# Fitting a nanobody to a DUF3144 protein

The surface this nanobody covers is mostly helical, a mix of oily and charged side chains bordered by loops. It belongs to a DUF3144 domain-containing protein from Burkholderiaceae.

Target sequence: MTLETTLQQFQDSLPGTDAFVTVKKATRELIDADPAHAAAYFLLYGFARSYVLLYEDQAVTMDFAEAAKQELLGYMQGIARTLHGESAALLAEMNRIVSAYQGGKKTF

Starting nanobody: QLQLVESGGGLVQAGGSMRLSCAASRNVINYLVGWHRQAPGKQRELVAKIGKERIYYADSVKGRFTISRDNTKNTVYLQMNSLKVEDTAVYYCAALEAFDFEDYWGQGTQVTVSS

The two are predicted to dock like this:
Amino acid sequence: MTLETTLQQFQDSLPGTDAFVTVKKATRELIDADPAHAAAYFLLYGFARSYVLLYEDQAVTMDFAEAAKQELLGYMQGIARTLHGESAALLAEMNRIVSAYQGGKKTF
Amino acid sequence: QLQLVESGGGLVQAGGSMRLSCAASRNVINYLVGWHRQAPGKQRELVAKIGKERIYYADSVKGRFTISRDNTKNTVYLQMNSLKVEDTAVYYCAALEAFDFEDYWGQGTQVTVSS
């Protein structure tokens, strides 16, 4: 299992809690399997877990579910693009994601 | 490291009211805090949860129970009105946060609704 296969699986999934549970479980496993990138996986894990905690027992609109999917997908794509390159590029992408999440409008 | 202590449970007549408190040992403003209950022989079920912006209630308690938060006292409340015998359970407070590997649970408080 890799981040790239997890990303493809998420991209192909229907919007909703089950897709986020899959990402949560996969990134949790990746922390142990690839500890050199643990911080990147933990960041993605935290986003997936946040959605699950908030919405696992609730109906949400399809518009909301799709927006939430696109938000997490964007973070995963950014991490995947930089994961195997220079460590400084990965760090910069992680920092960009955190800053955007903290300071911007977010779906979840 | 985060401790949760439930209080306010006890015996109440059907149709009555009761207020549960969940006192946290530190600030939980960034946590999703929820009340769960477990009746004898049943699985634990979510009753209500409160986050920064959203509140959720299980269908079985909507309109009868109200969850609220006082961040100055690090305390979350469950106001239970129009109580039914089927509300009899041990009630647990839980605090969950996205970037924590741990779920934090209290020891529980017994609520008994008599007819």

All structures here are computer-generated, and all binding outcomes are predicted from them rather than measured. Each candidate makes one or two swaps in the incumbent, the best binder so far, within the binding loops CDR1, CDR2 and CDR3.

## Across the binding loops

The first candidate swaps Asp103 to Ser in CDR3. The starting binder has no reliable placement on the target, so the aspartate's contacts are unknown. With this swap, it is predicted to bind less strongly. The placement stays uncertain, leaving no structural explanation.

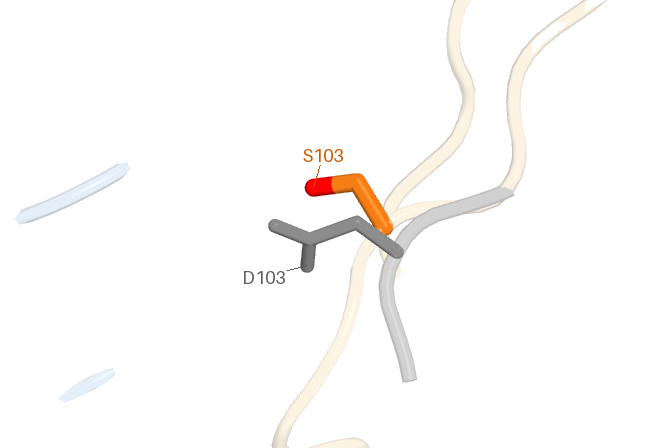
Asp103 to Ser, with the old binder laid onto the new pose; close-ups show old side chains in gray, new ones in orange and any target residues in blue. Here and below, any dashes link polar atoms that lie close in one sampled model; a bond that most other predictions lack is treated as absent in the text.

Next come Leu32 to Arg in CDR1 and Tyr56 to Asp in CDR2, again without known contacts. For this pair, predicted binding deteriorates. No dependable pose emerges, and neither swap can be blamed alone.

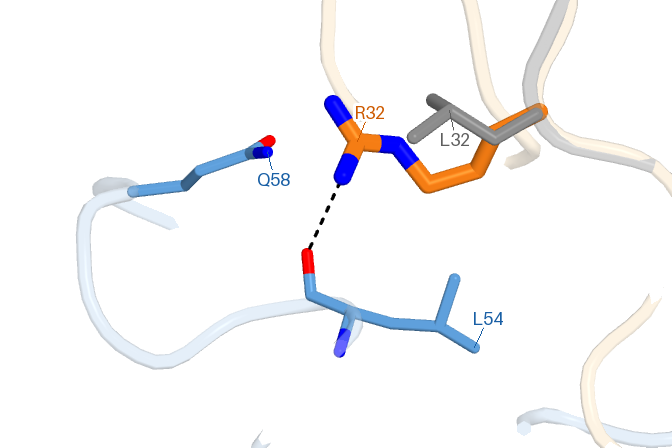
Leu32 to Arg near target Leu54 and Gln58, with the old binder laid onto the new pose.

Phe99 to Trp enlarges a CDR3 ring whose partners are likewise unknown. Computed affinity rises, and this candidate becomes the incumbent. The binder now has a defined pose: Trp99 lies against target Phe42, Gly46 and Phe47 and hydrogen-bonds to the backbone of Phe42. Its ring NH, which phenylalanine lacks, plausibly helps anchor the loop.

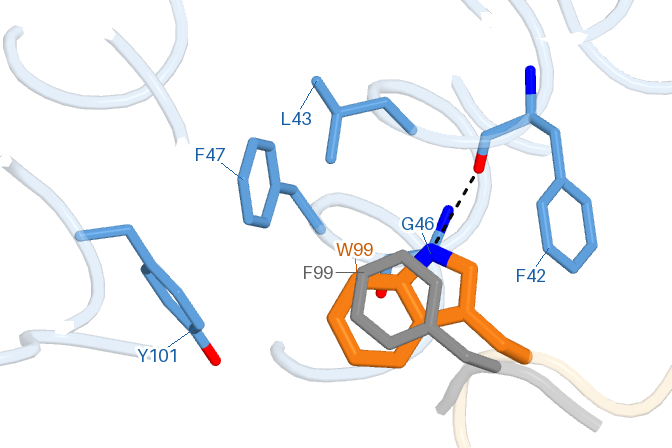
Phe99 to Trp among target Phe42, Leu43, Gly46 and Phe47.

Glu97 to Gly changes a CDR3 residue whose backbone hydrogen-bonds to target Arg49. This candidate falls far short of the incumbent in predicted binding. The pose becomes uncertain, perhaps because glycine makes this version of the loop too flexible.

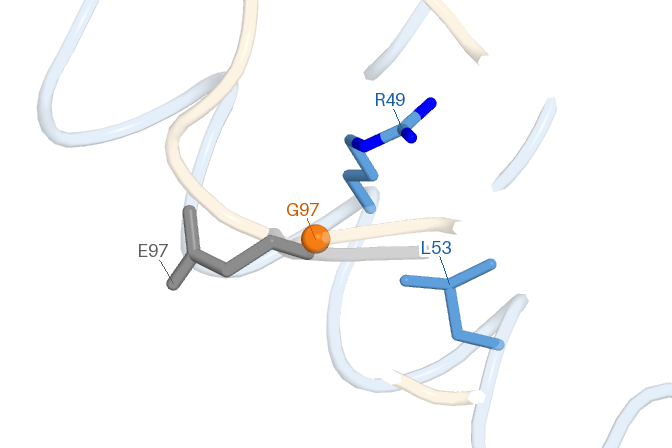
Glu97 to Gly near target Arg49 and Leu53.

Binder Ala98 sits against target Gly46 and Ser50. Swap Ala98 to Leu, and the binder is expected to bind far less strongly. It can no longer be placed reliably, suggesting that leucine is too bulky so close to the helix.

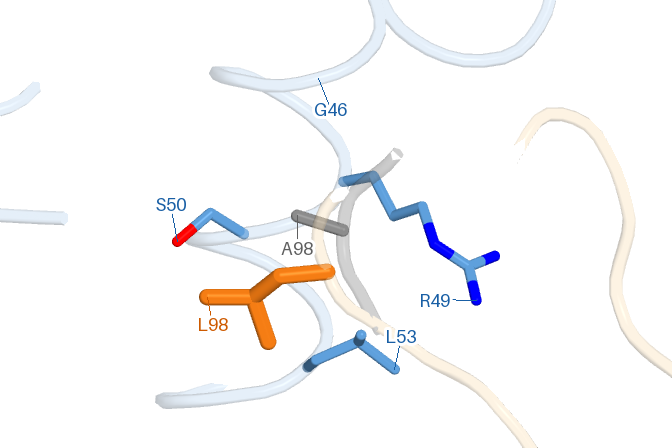
Ala98 to Leu beside target Gly46, Arg49 and Ser50.

## CDR2 and the middle of CDR3

Lys52 to Glu reverses a CDR2 charge that makes no lasting contact with the target. Predicted binding improves greatly, and Glu52 is carried forward. It has no consistent partner either, though binder Arg54 now leans on target Leu54, and binder Ala98 loses a backbone hydrogen bond to target Arg49. Electrostatics or a shifted loop could be responsible, but the contacts do not explain so large a gain.

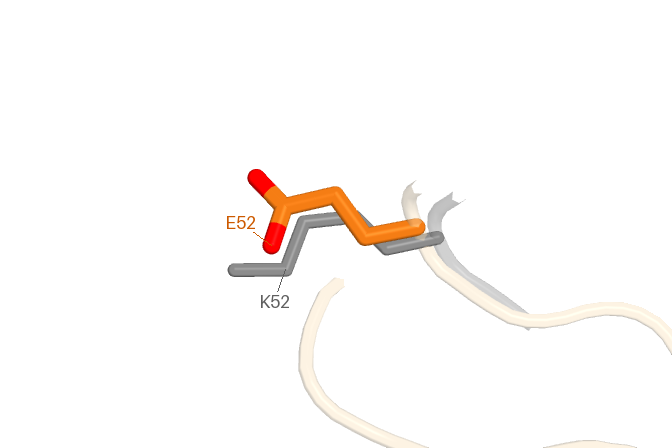
Lys52 to Glu, with no target residue near enough to draw.

Glu97 to Gly returns in this new background, where the glutamate's backbone still bonds to target Arg49. Modelled affinity falls. Glycine keeps that bond, and the backbone of binder Asp100 gains one to target Tyr45, so the contacts leave the decline unexplained.

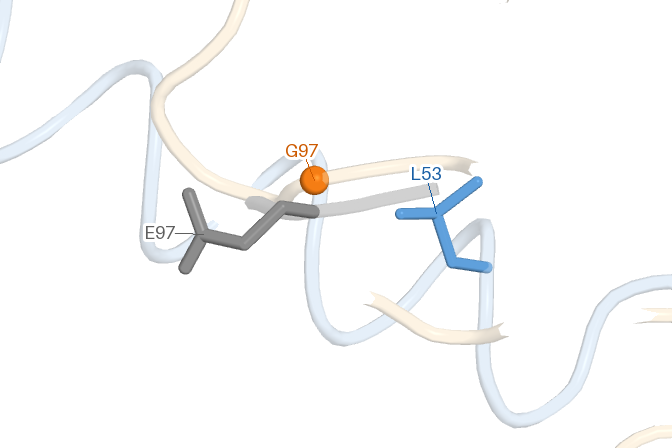
Glu97 to Gly near target Leu53.

Ala98 to Glu replaces the methyl group facing target Gly46 and Ser50. The candidate is predicted to underperform the incumbent by a wide margin. As with leucine, the pose becomes unreliable. An oily and a charged replacement both failing points to a shortage of room.

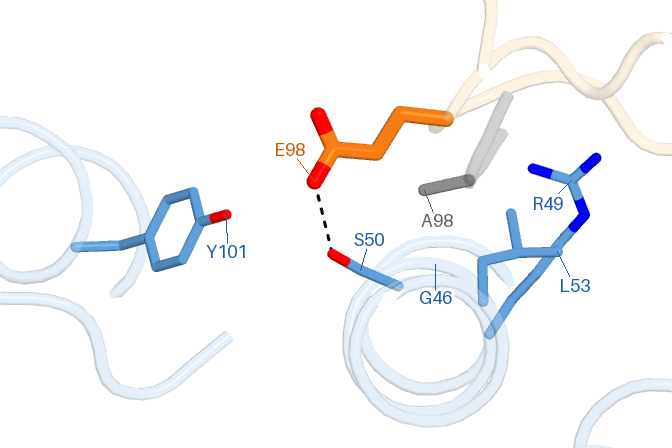
Ala98 to Glu beside target Gly46, Arg49 and Ser50.

Binder Phe101 touches target Arg28, Ile31, Phe42 and Tyr45. Changing Phe101 to Leu is predicted to make binding far weaker. Leucine loses Ile31 while keeping the other partners, so this patch probably needs the reach and flat face of a ring.

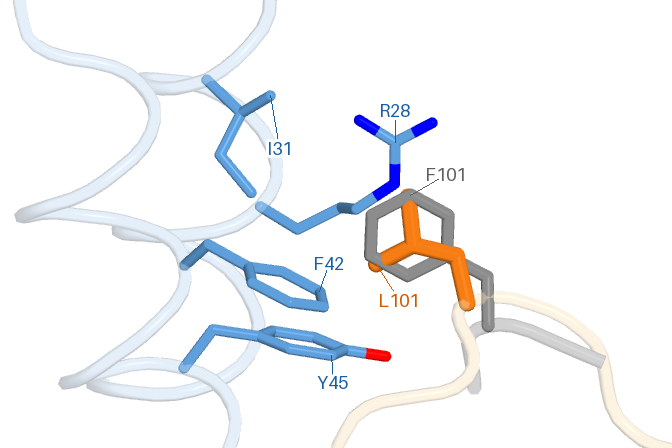
Phe101 to Leu among target Arg28, Ile31, Phe42 and Tyr45.

Tyr56 to Gln alters a CDR2 residue that rests on target Gln58 and hydrogen-bonds to the backbone of target Asp57. Computed binding deteriorates. Glutamine trades both contacts for a hydrogen bond to Gln58, apparently a poorer grip on this target loop.

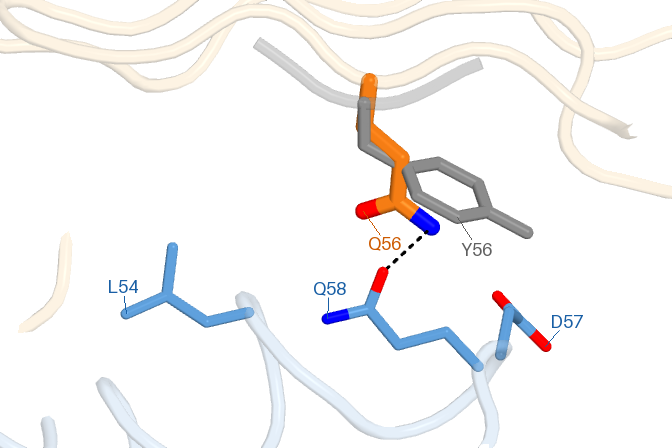
Tyr56 to Gln near target Leu54, Asp57 and Gln58.

Arg54 to Gly and Trp99 to Phe arrive together. The arginine touches target Leu54 and hydrogen-bonds to target Tyr55, while the tryptophan bonds to the target backbone at Phe42 and Leu43. Predicted affinity falls sharply. Phe99 occupies the same oily patch without those bonds, and Gly54 loses touch with the target. Binder Glu53 picks up target Leu54, while binder Ala98 leaves target Gly46. Lost hydrogen bonds at either swapped position could contribute.

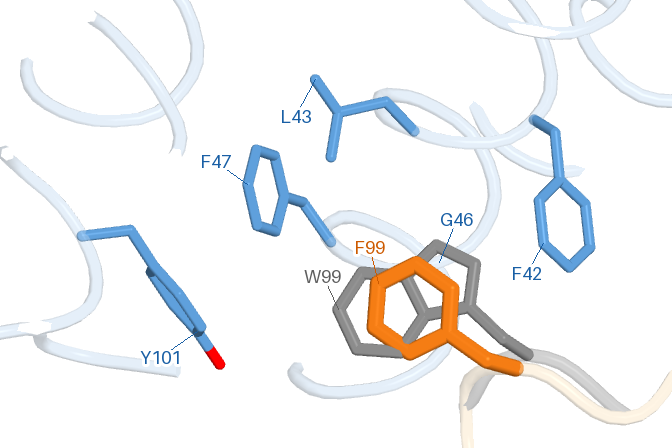
Trp99 to Phe among target Phe42, Leu43, Gly46 and Phe47.

## Along the target helix

Leu96 to Ala trims a CDR3 side chain that meets target Leu53. This candidate outperforms the incumbent in predicted binding and replaces it. Alanine still reaches Leu53, and the backbone of binder Glu102 gains a hydrogen bond to target Arg49. Less bulk may let the loop settle more closely.

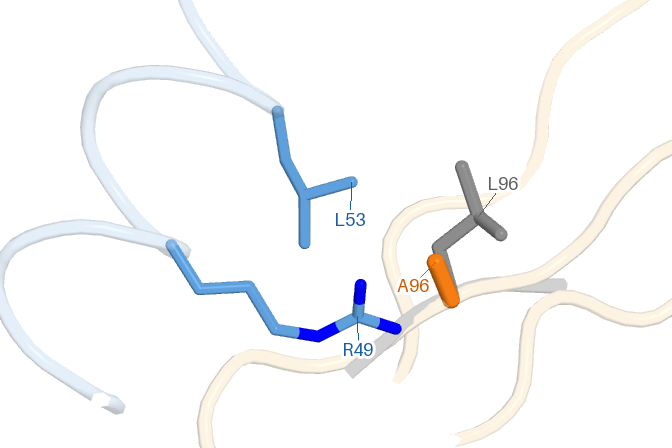
Leu96 to Ala near target Arg49 and Leu53.

Phe101 to Val removes the ring spanning target Arg28, Ile31, Phe42 and Tyr45. So edited, the binder is expected to hold far less tightly. No trustworthy pose remains. Valine is shorter even than leucine and presumably cannot cover the patch.

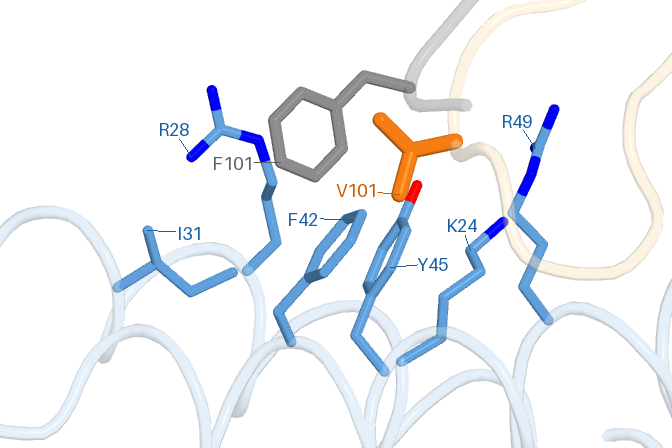
Phe101 to Val, laid onto the earlier design's pose, near target Arg28, Ile31, Phe42 and Tyr45.

Another candidate combines Gly51 to Phe in CDR2 with Glu97 to Gly. Gly51 has no regular target partner, and Glu97 bonds through its backbone to target Arg49. Predicted binding improves, and both swaps are kept. Phe51 rests on target Leu54, and Gly97 preserves the backbone bond. Target Asp57 gains a salt bridge to binder Lys49 and contact with binder Tyr56.

Since Gly97 alone fared worse in earlier backgrounds, the new ring on an oily leucine is a tempting explanation. But Phe51 is never tested alone, and the neighbouring Ala96 may change what glycine does, so the credit stays with the pair.

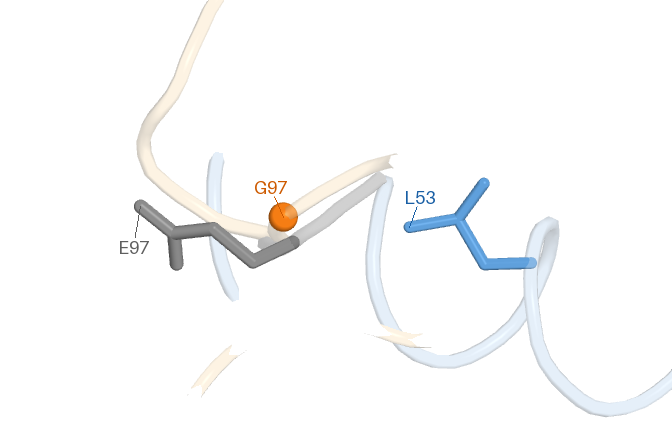
Glu97 to Gly beside target Leu53.

Trp99 to Asp is paired with Glu102 to Trp. The old tryptophan contacts target Phe42, Leu43, Gly46 and Phe47, and the glutamate's backbone bonds to target Arg49. Computed affinity drops steeply. The pose becomes uncertain, plausibly because a charge enters an oily site, though added bulk at binder position 102 could also hurt.

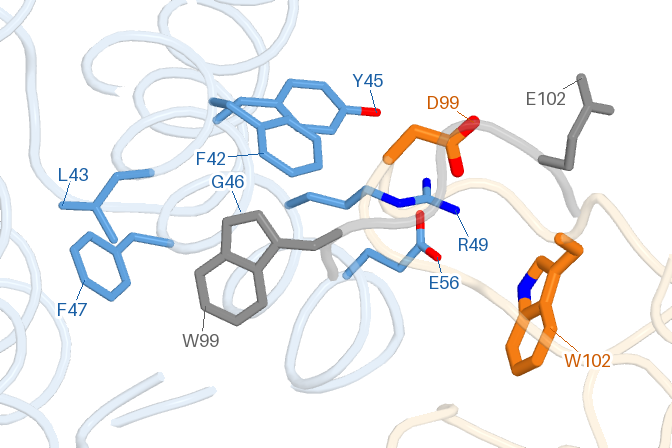
Trp99 to Asp and Glu102 to Trp, laid onto the earlier design's pose, near target Phe42, Phe47 and Arg49.

Asp100 to Ile changes another CDR3 residue whose backbone bonds to target Arg49. The candidate trails the incumbent in modelled binding. Isoleucine keeps that bond, but binder Glu102 loses its own, suggesting that the branched side chain disturbs the loop's shape.

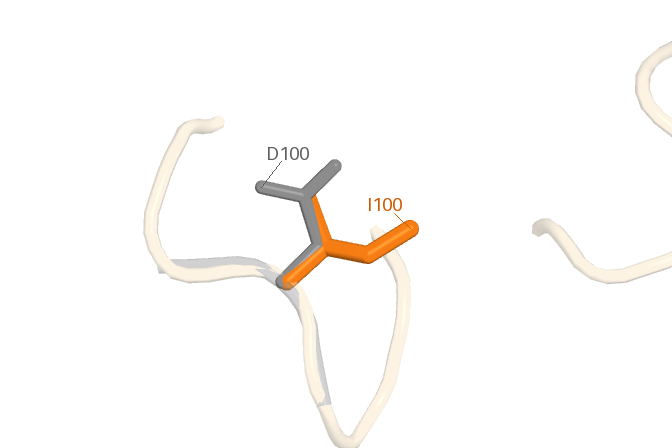
Asp100 to Ile, with no target residue near enough to draw.

Trp99 to Met replaces the ring that lies on target Phe42, Gly46 and Phe47 and bonds to the target backbone. With this swap, predicted binding is far weaker. Methionine touches only Phe42, so an oily side chain alone seems insufficient.

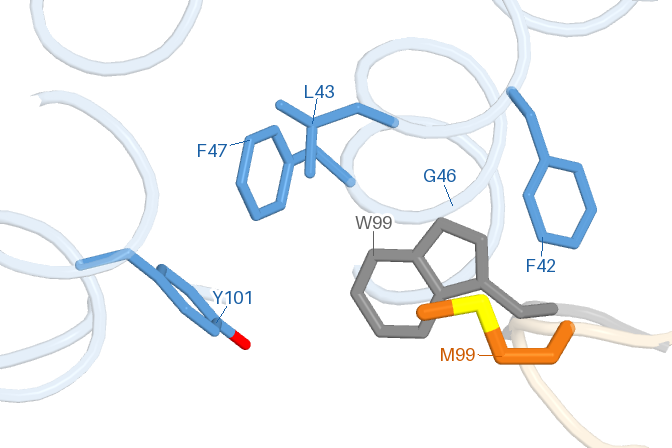
Trp99 to Met among target Phe42, Leu43, Gly46 and Phe47.

## The whole interface

The best design carries Gly51 to Phe, Lys52 to Glu, Leu96 to Ala, Glu97 to Gly and Phe99 to Trp. Its predicted binding is far better than the start's, and its interface is modelled with confidence.

Final sequence: QLQLVESGGGLVQAGGSMRLSCAASRNVINYLVGWHRQAPGKQRELVAKIFEERIYYADSVKGRFTISRDNTKNTVYLQMNSLKVEDTAVYYCAAAGAWDFEDYWGQGTQVTVSS

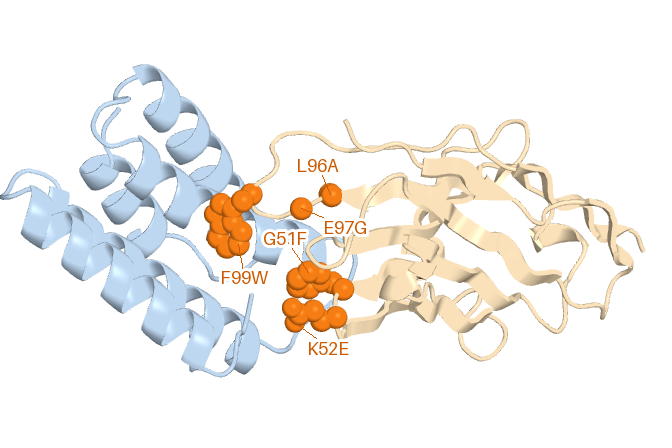
The final complex, with the target pale blue, the binder pale orange and side chains that differ from the start as orange spheres.

The predictions favor two aromatic anchors in CDR3. Trp99 combines a broad ring with hydrogen bonds to the target backbone at Phe42 and Leu43, while Phe101 spans target Arg28, Ile31, Phe42 and Tyr45. Alanine suits binder positions 96 and 98, close against the helix. This loop also surrounds target Arg49, offering backbone hydrogen bonds from Gly97, Asp100 and Glu102 and a salt bridge from Asp103.

In the favored design, binder Leu32, Phe51 and Arg54 gather around target Leu54, and binder Lys49 and Tyr56 engage target Asp57. Glutamate is preferred over lysine at binder position 52, despite lacking a direct partner.

The predictions argue against bulk at binder position 98, smaller side chains at 99 or 101, and giving up Tyr56, Asp100 or Asp103. They favor Gly97 only in the company of Phe51 and Ala96.